Designing a minibinder against a DjlA domain protein

The target is a co-chaperone DjlA N-terminal domain-containing protein from Robiginitomaculaceae, possibly just one domain of it. The binder is an 85-residue miniprotein.

Target sequence: MAPTDFNPDFTVDDILMPLAIAVIIDHKIRDVEQAVFIELANGLLDLFGKDELEHAEITAWFNDNKSALEDQLWDKGGNTLVLKALARFREQKHCEAIYDALVTISVADNEYVPEESRLIKSAASLYGFQRPPIKITRN

Starting binder: EEDDLFIEAEGETFNITRILDDKYDMVPDGDKEGKRRVLEAMRLLEKTTDPEEVAKILVDLMKKVIVINPAFMRLLRIAHLLLDN

The site has a helical face, where hydrophobic Leu40, Val103 and Val107 lie alongside acidic Glu96 and Asp100, and a loop leading into a strand at Lys135 to Arg138. The binder lays its third and fourth helices against the face and pairs its first strand with the target's. All structures and binding effects here come from computational predictions, not measurements.

The first mutant is Lys63→Arg, in the binder's third helix, where lysine touches the target's Val107 and Asn110. The calculation is indifferent. Arginine adds contact with target Ala108 and a hydrogen bond to the Val107 backbone, but binder Ile66 loses target Val32, perhaps offsetting the gain. Lysine stays.

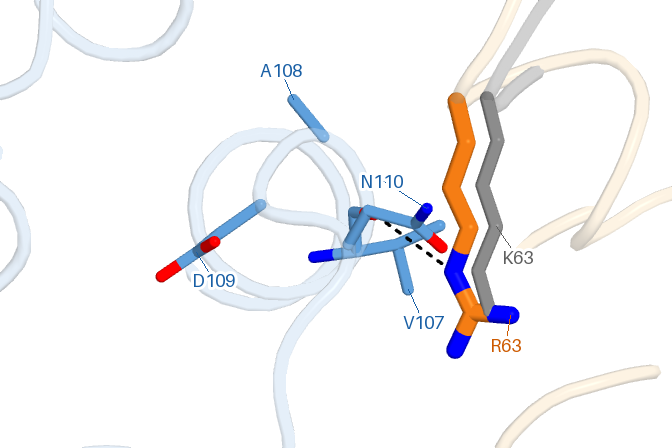
Lys63→Arg beside target Val107 to Asn110, with the old side chain gray, the new one orange and target residues blue. These views use one predicted model apiece and draw its polar contacts as dashes; some don't hold up in repeat predictions, and the text doesn't count them.

Met73→Pro/Leu76→Asn alters the fourth helix. Methionine rests against the target's Leu40 and Asp100, while leucine grazes Val103 and Thr104. The pair is strongly disfavored, and no reliable complex is predicted. Proline may distort the helix, and asparagine removes hydrophobic surface, but their effects cannot be separated.

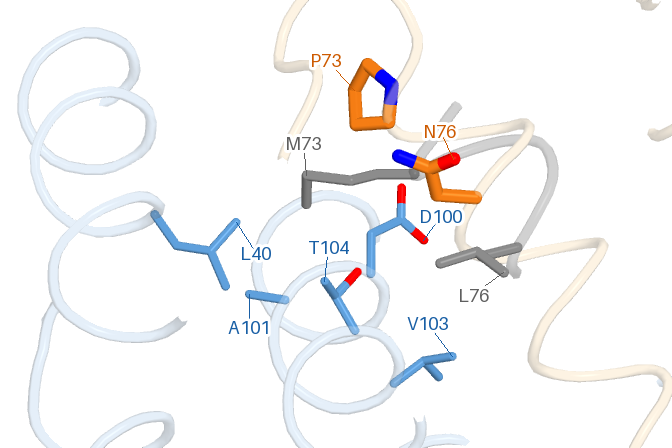
Met73→Pro/Leu76→Asn laid onto the earlier design's pose, near target Leu40, Asp100, Val103 and Thr104.

Farther along that helix, Leu82→Tyr replaces a side chain touching the target's Ile134. The calculation favors it, making this the best design so far. Tyrosine keeps Ile134 and reaches target Arg131, with packing and hydrogen bonds from both backbone and side chain. A closer fit to the target's loop probably helps.

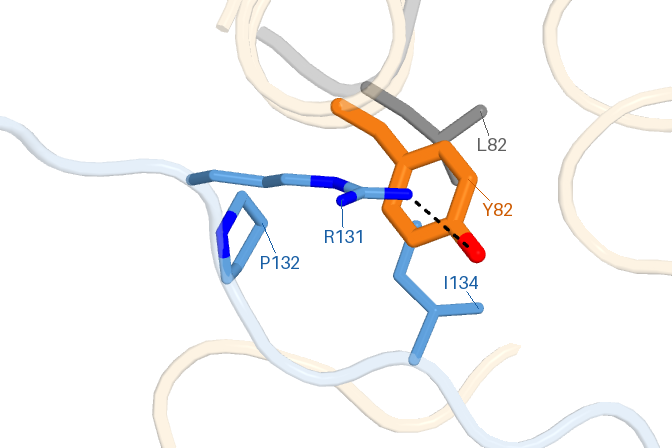
Leu82→Tyr with target Arg131, Pro132 and Ile134.

Next door, Leu81→Ala shortens a residue nestled against the target's Tyr99 and Phe129. This mutant is heavily disfavored. Alanine only brushes the target's loop, and binder Arg77 loses its salt bridge to target Glu96. Leucine's bulk seems to seat the helix and position its neighbors.

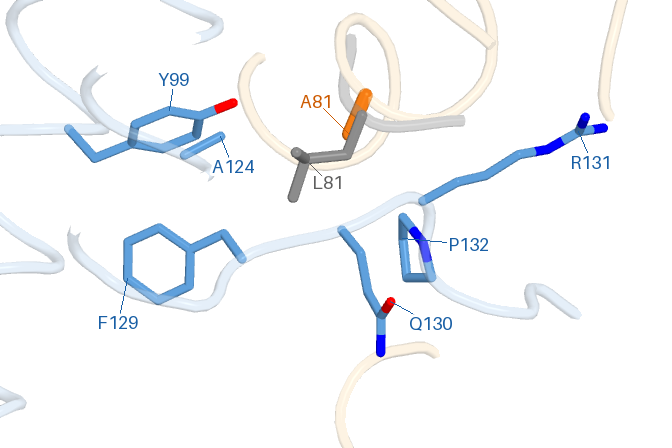
Leu81→Ala with target Tyr99, Ala124 and Phe129 to Pro132.

Arg77→Trp changes the middle of the fourth helix, where arginine lies against the target's Tyr99 and forms salt bridges with Glu96 and Asp100. The calculation disfavors it by a wide margin and finds no dependable binding pose. A bulky, neutral ring presumably cannot stand in for a flexible cation at this acidic patch.

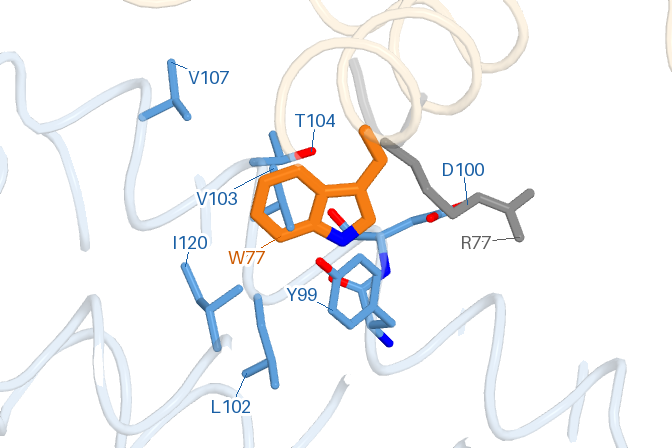
Arg77→Trp laid onto the earlier design's pose, near target Tyr99, Asp100 and Val103.

Arg77→Trp/Asp84→Ile combines that substitution with one at the helix's end, where aspartate hydrogen-bonds to the target's Tyr112. It too is strongly disfavored, with the binder's placement again uncertain. Tryptophan alone has a similar effect, so this says little about isoleucine.

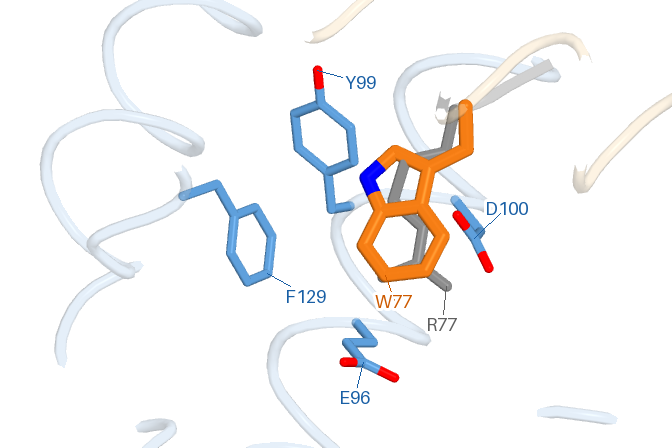
Arg77→Trp in the double mutant, with target Glu96, Tyr99, Asp100 and Phe129.

Ile78→Tyr/Asp84→Tyr replaces the same aspartate along with a fourth-helix isoleucine that touches the target's Ile134. The pair is favored and joins Tyr82 in the best design so far. Tyr78 lies against target Pro132 and Tyr84 against Tyr112, while binder Val59 gains contact with target Val107. Added aromatic packing may explain the result, though this mutant alone cannot say which ring matters.

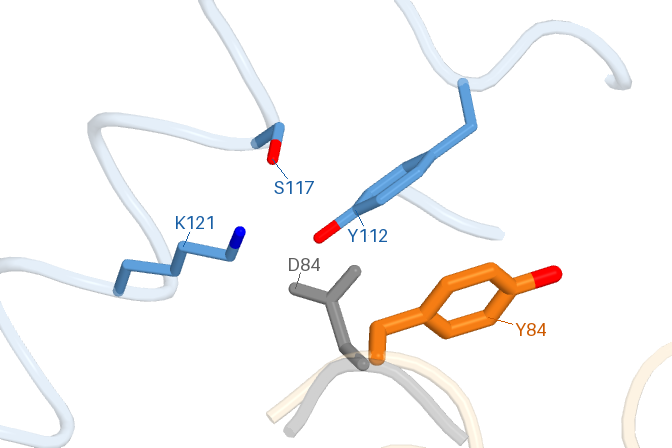
Asp84→Tyr with target Tyr112, Ser117 and Lys121.

In the loop before the fourth helix, Ile68→Leu reshapes a side chain that meets the target's Glu39 and Leu40. The prediction hardly moves, and isoleucine is kept. Leucine touches the same residues, suggesting that the exact branching matters little here.

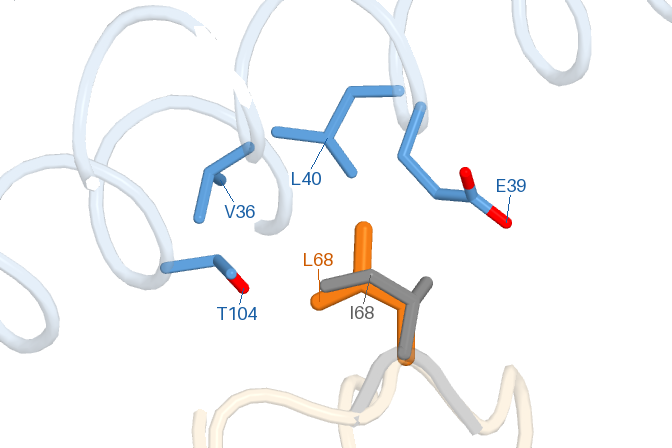
Ile68→Leu with target Val36, Glu39, Leu40 and Thr104.

Lys63→Glu reverses the charge of the third-helix residue lying against the target's Val107 and Asn110. It is neither favored nor disfavored, so lysine remains. Glutamate preserves those contacts, which probably depend more on the side chain's carbon stem than on its charged tip.

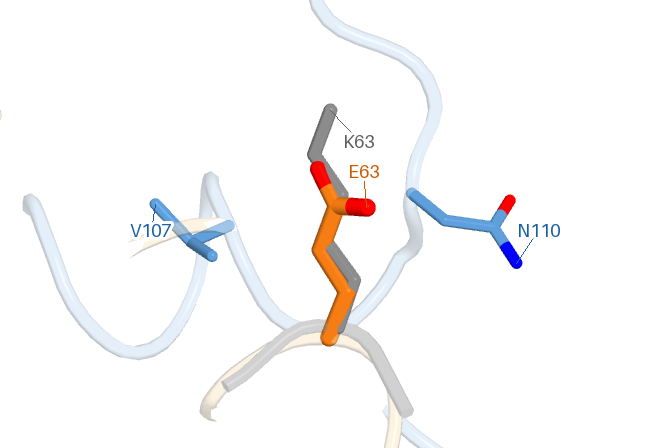
Lys63→Glu with target Val107 and Asn110.

Asn85→Gln lengthens the binder's terminal residue, which hydrogen-bonds to the backbone of target Phe129. The calculation has no real preference, and the substitution is set aside. Glutamine gives up that bond and leans on target Arg131, apparently an even trade.

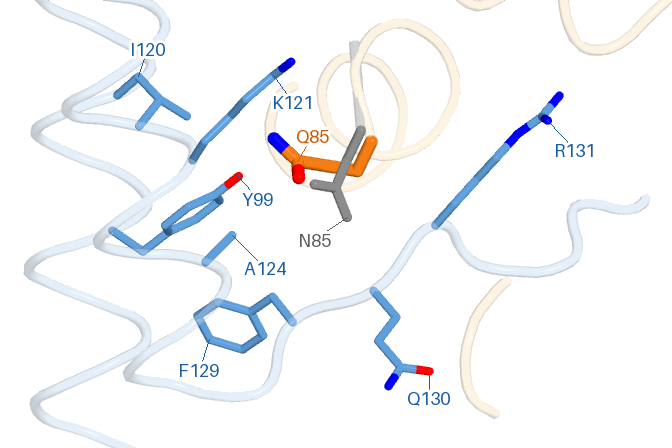
Asn85→Gln with nearby target residues, including Phe129, Gln130 and Arg131.

Phe6→Asn sits in the binder's first strand, where phenylalanine pairs backbone to backbone with the target's Thr137 and touches Asn139. The result is level with the best design so far, which stands. Asparagine loses the Asn139 contact but keeps the pairing, so the backbone likely does the main work.

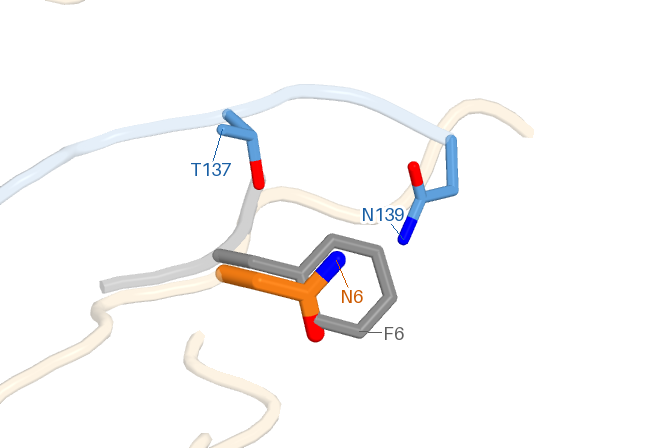
Phe6→Asn with target Thr137 and Asn139.

Tyr78→Ile restores the starting residue, removing the ring that rests on the target's Pro132. Little changes in the calculation, and Tyr78 is retained. Isoleucine returns to target Ile134, apparently an equally useful contact. This points to Tyr84 as the likelier source of the earlier pair's gain.

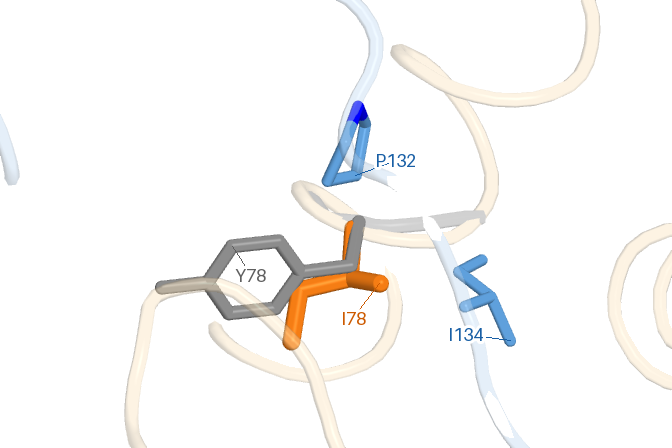
Tyr78→Ile with target Pro132 and Ile134.

Lys63→Asp/Tyr78→Phe changes the lysine beside the target's Val107 and Asn110 together with the tyrosine on Pro132. The calculation disfavors this combination. Phenylalanine still meets Pro132, but aspartate holds only Asn110. Since the longer glutamate is tolerated, losing Val107 is a more plausible cause than negative charge, although neither substitution is tested alone.

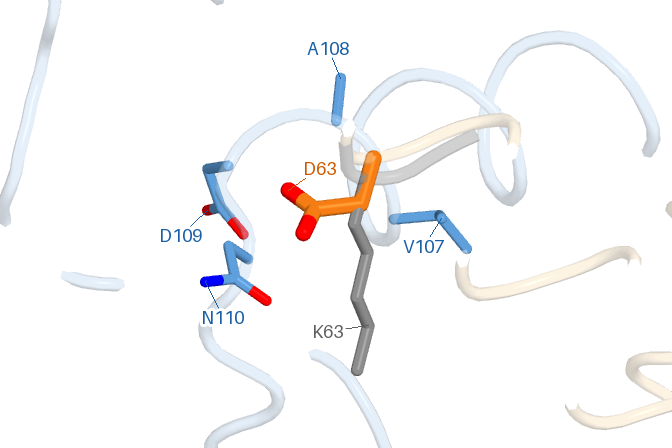
Lys63→Asp with target Val107, Ala108, Asp109 and Asn110.

At the start of the third helix, Pro51→Met replaces a residue touching the target's Ile134 and Ile136. The outcome is neutral, leaving proline in place. Methionine keeps only Ile134. Elsewhere, binder Thr49 loses target Ile136 and binder Leu81 loses Tyr99, while binder Ile66 gains Val36. The contacts do not readily explain why these losses cost so little.

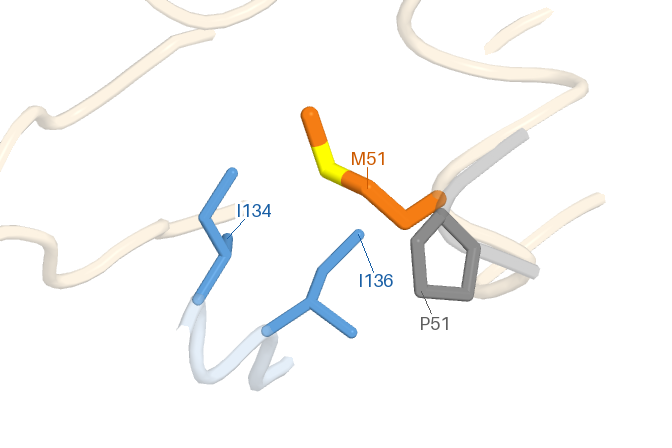
Pro51→Met with target Ile134 and Ile136.

Glu46→His alters a second-helix residue that, in the best design so far, only skims the target's Arg138. The calculation rates the two about equally, and glutamate stays. Histidine hydrogen-bonds to Arg138 through its backbone, an interaction unlikely to need a particular side chain.

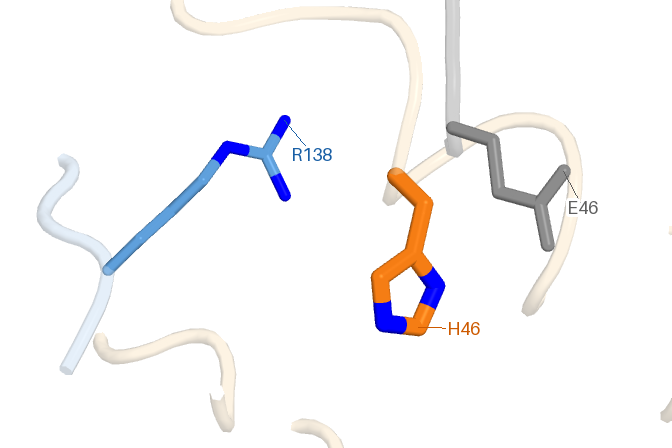
Glu46→His with target Arg138.

Phe6→Thr/Arg77→Lys changes the strand residue beside the target's Thr137 and Asn139, and the arginine bridging Glu96 and Asp100. This mutant is disfavored. Threonine keeps the strand pairing and hydrogen-bonds to Asn139. Lysine retains the salt bridge to Glu96 but not to Asp100, which pairs with binder Arg74 instead. Arginine's broad charged group may span the acids better, though a cost from threonine cannot be excluded.

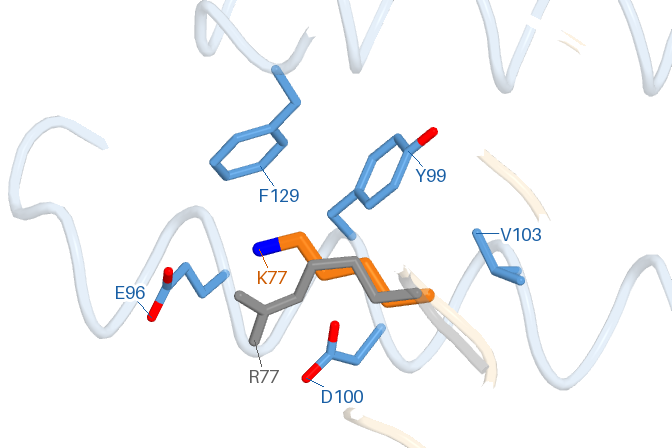
Arg77→Lys with target Glu96, Tyr99, Asp100 and Phe129.

Tyr82→Phe removes the hydroxyl from the fourth-helix ring lying against the target's Arg131 and Ile134. The calculation sees essentially no difference, so tyrosine is carried on. Phenylalanine loses packing with Arg131 but keeps the backbone hydrogen bond to it and the Ile134 contact. The advantage over leucine therefore seems to come from the ring.

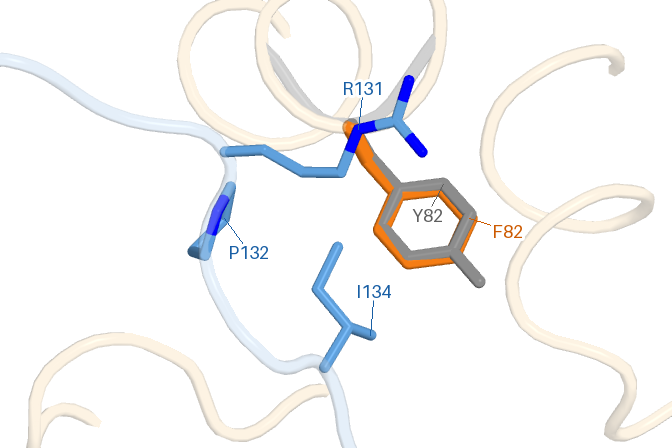
Tyr82→Phe with target Arg131, Pro132 and Ile134.

In the loop after the third helix, Ile66→His replaces a side chain touching the target's Val32 and Ala108. It is favored by the calculation and kept. Histidine holds those contacts, adds target Val36 and hydrogen-bonds to the Ala108 backbone, while binder Leu76 settles against target Thr104. A ring with polar nitrogens probably suits this hydrophobic patch with accessible backbone at its edge.

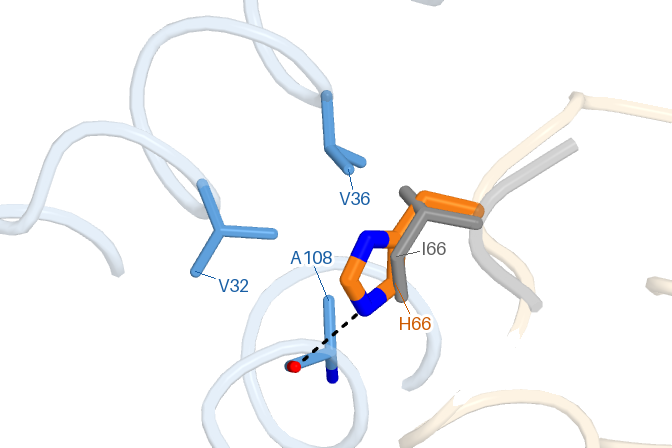
Ile66→His with target Val32, Val36 and Ala108.

That mutant is the best overall, carrying Ile66→His/Ile78→Tyr/Leu82→Tyr/Asp84→Tyr. The calculation strongly favors it over the start and predicts its interface with confidence.

Final binder: EEDDLFIEAEGETFNITRILDDKYDMVPDGDKEGKRRVLEAMRLLEKTTDPEEVAKILVDLMKKVHVINPAFMRLLRYAHLYLYN

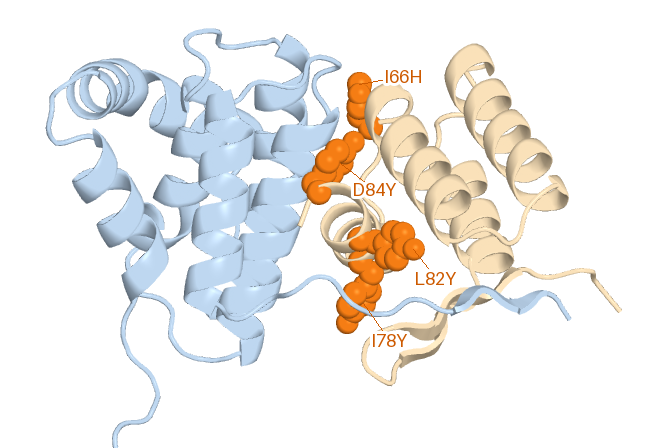
The final complex, with the target pale blue, the binder pale orange and side chains that differ from the start as orange spheres.

Against this target, the predictions favor a well-seated fourth helix, with arginine at binder position 77 to meet the target's Glu96 and Asp100, and leucine's hydrophobic bulk at 81 against Tyr99 and Phe129. They also favor an aromatic ring at 82 beside target Arg131 and Ile134, and histidine at 66 to combine packing with a hydrogen bond. Tyrosine at 84 appears helpful, although its contact with target Tyr112 is not evident in the final model. The binder's strand pairs with the target's through the backbone, and positions 6, 46, 51, 63, 68, 78 and 85 tolerate the single substitutions tried.

The predictions argue against shrinking binder Leu81 to alanine or putting tryptophan at 77. On the less direct evidence of double mutants, they also discourage lysine at 77, a short aspartate at 63, and proline at 73 together with asparagine at 76.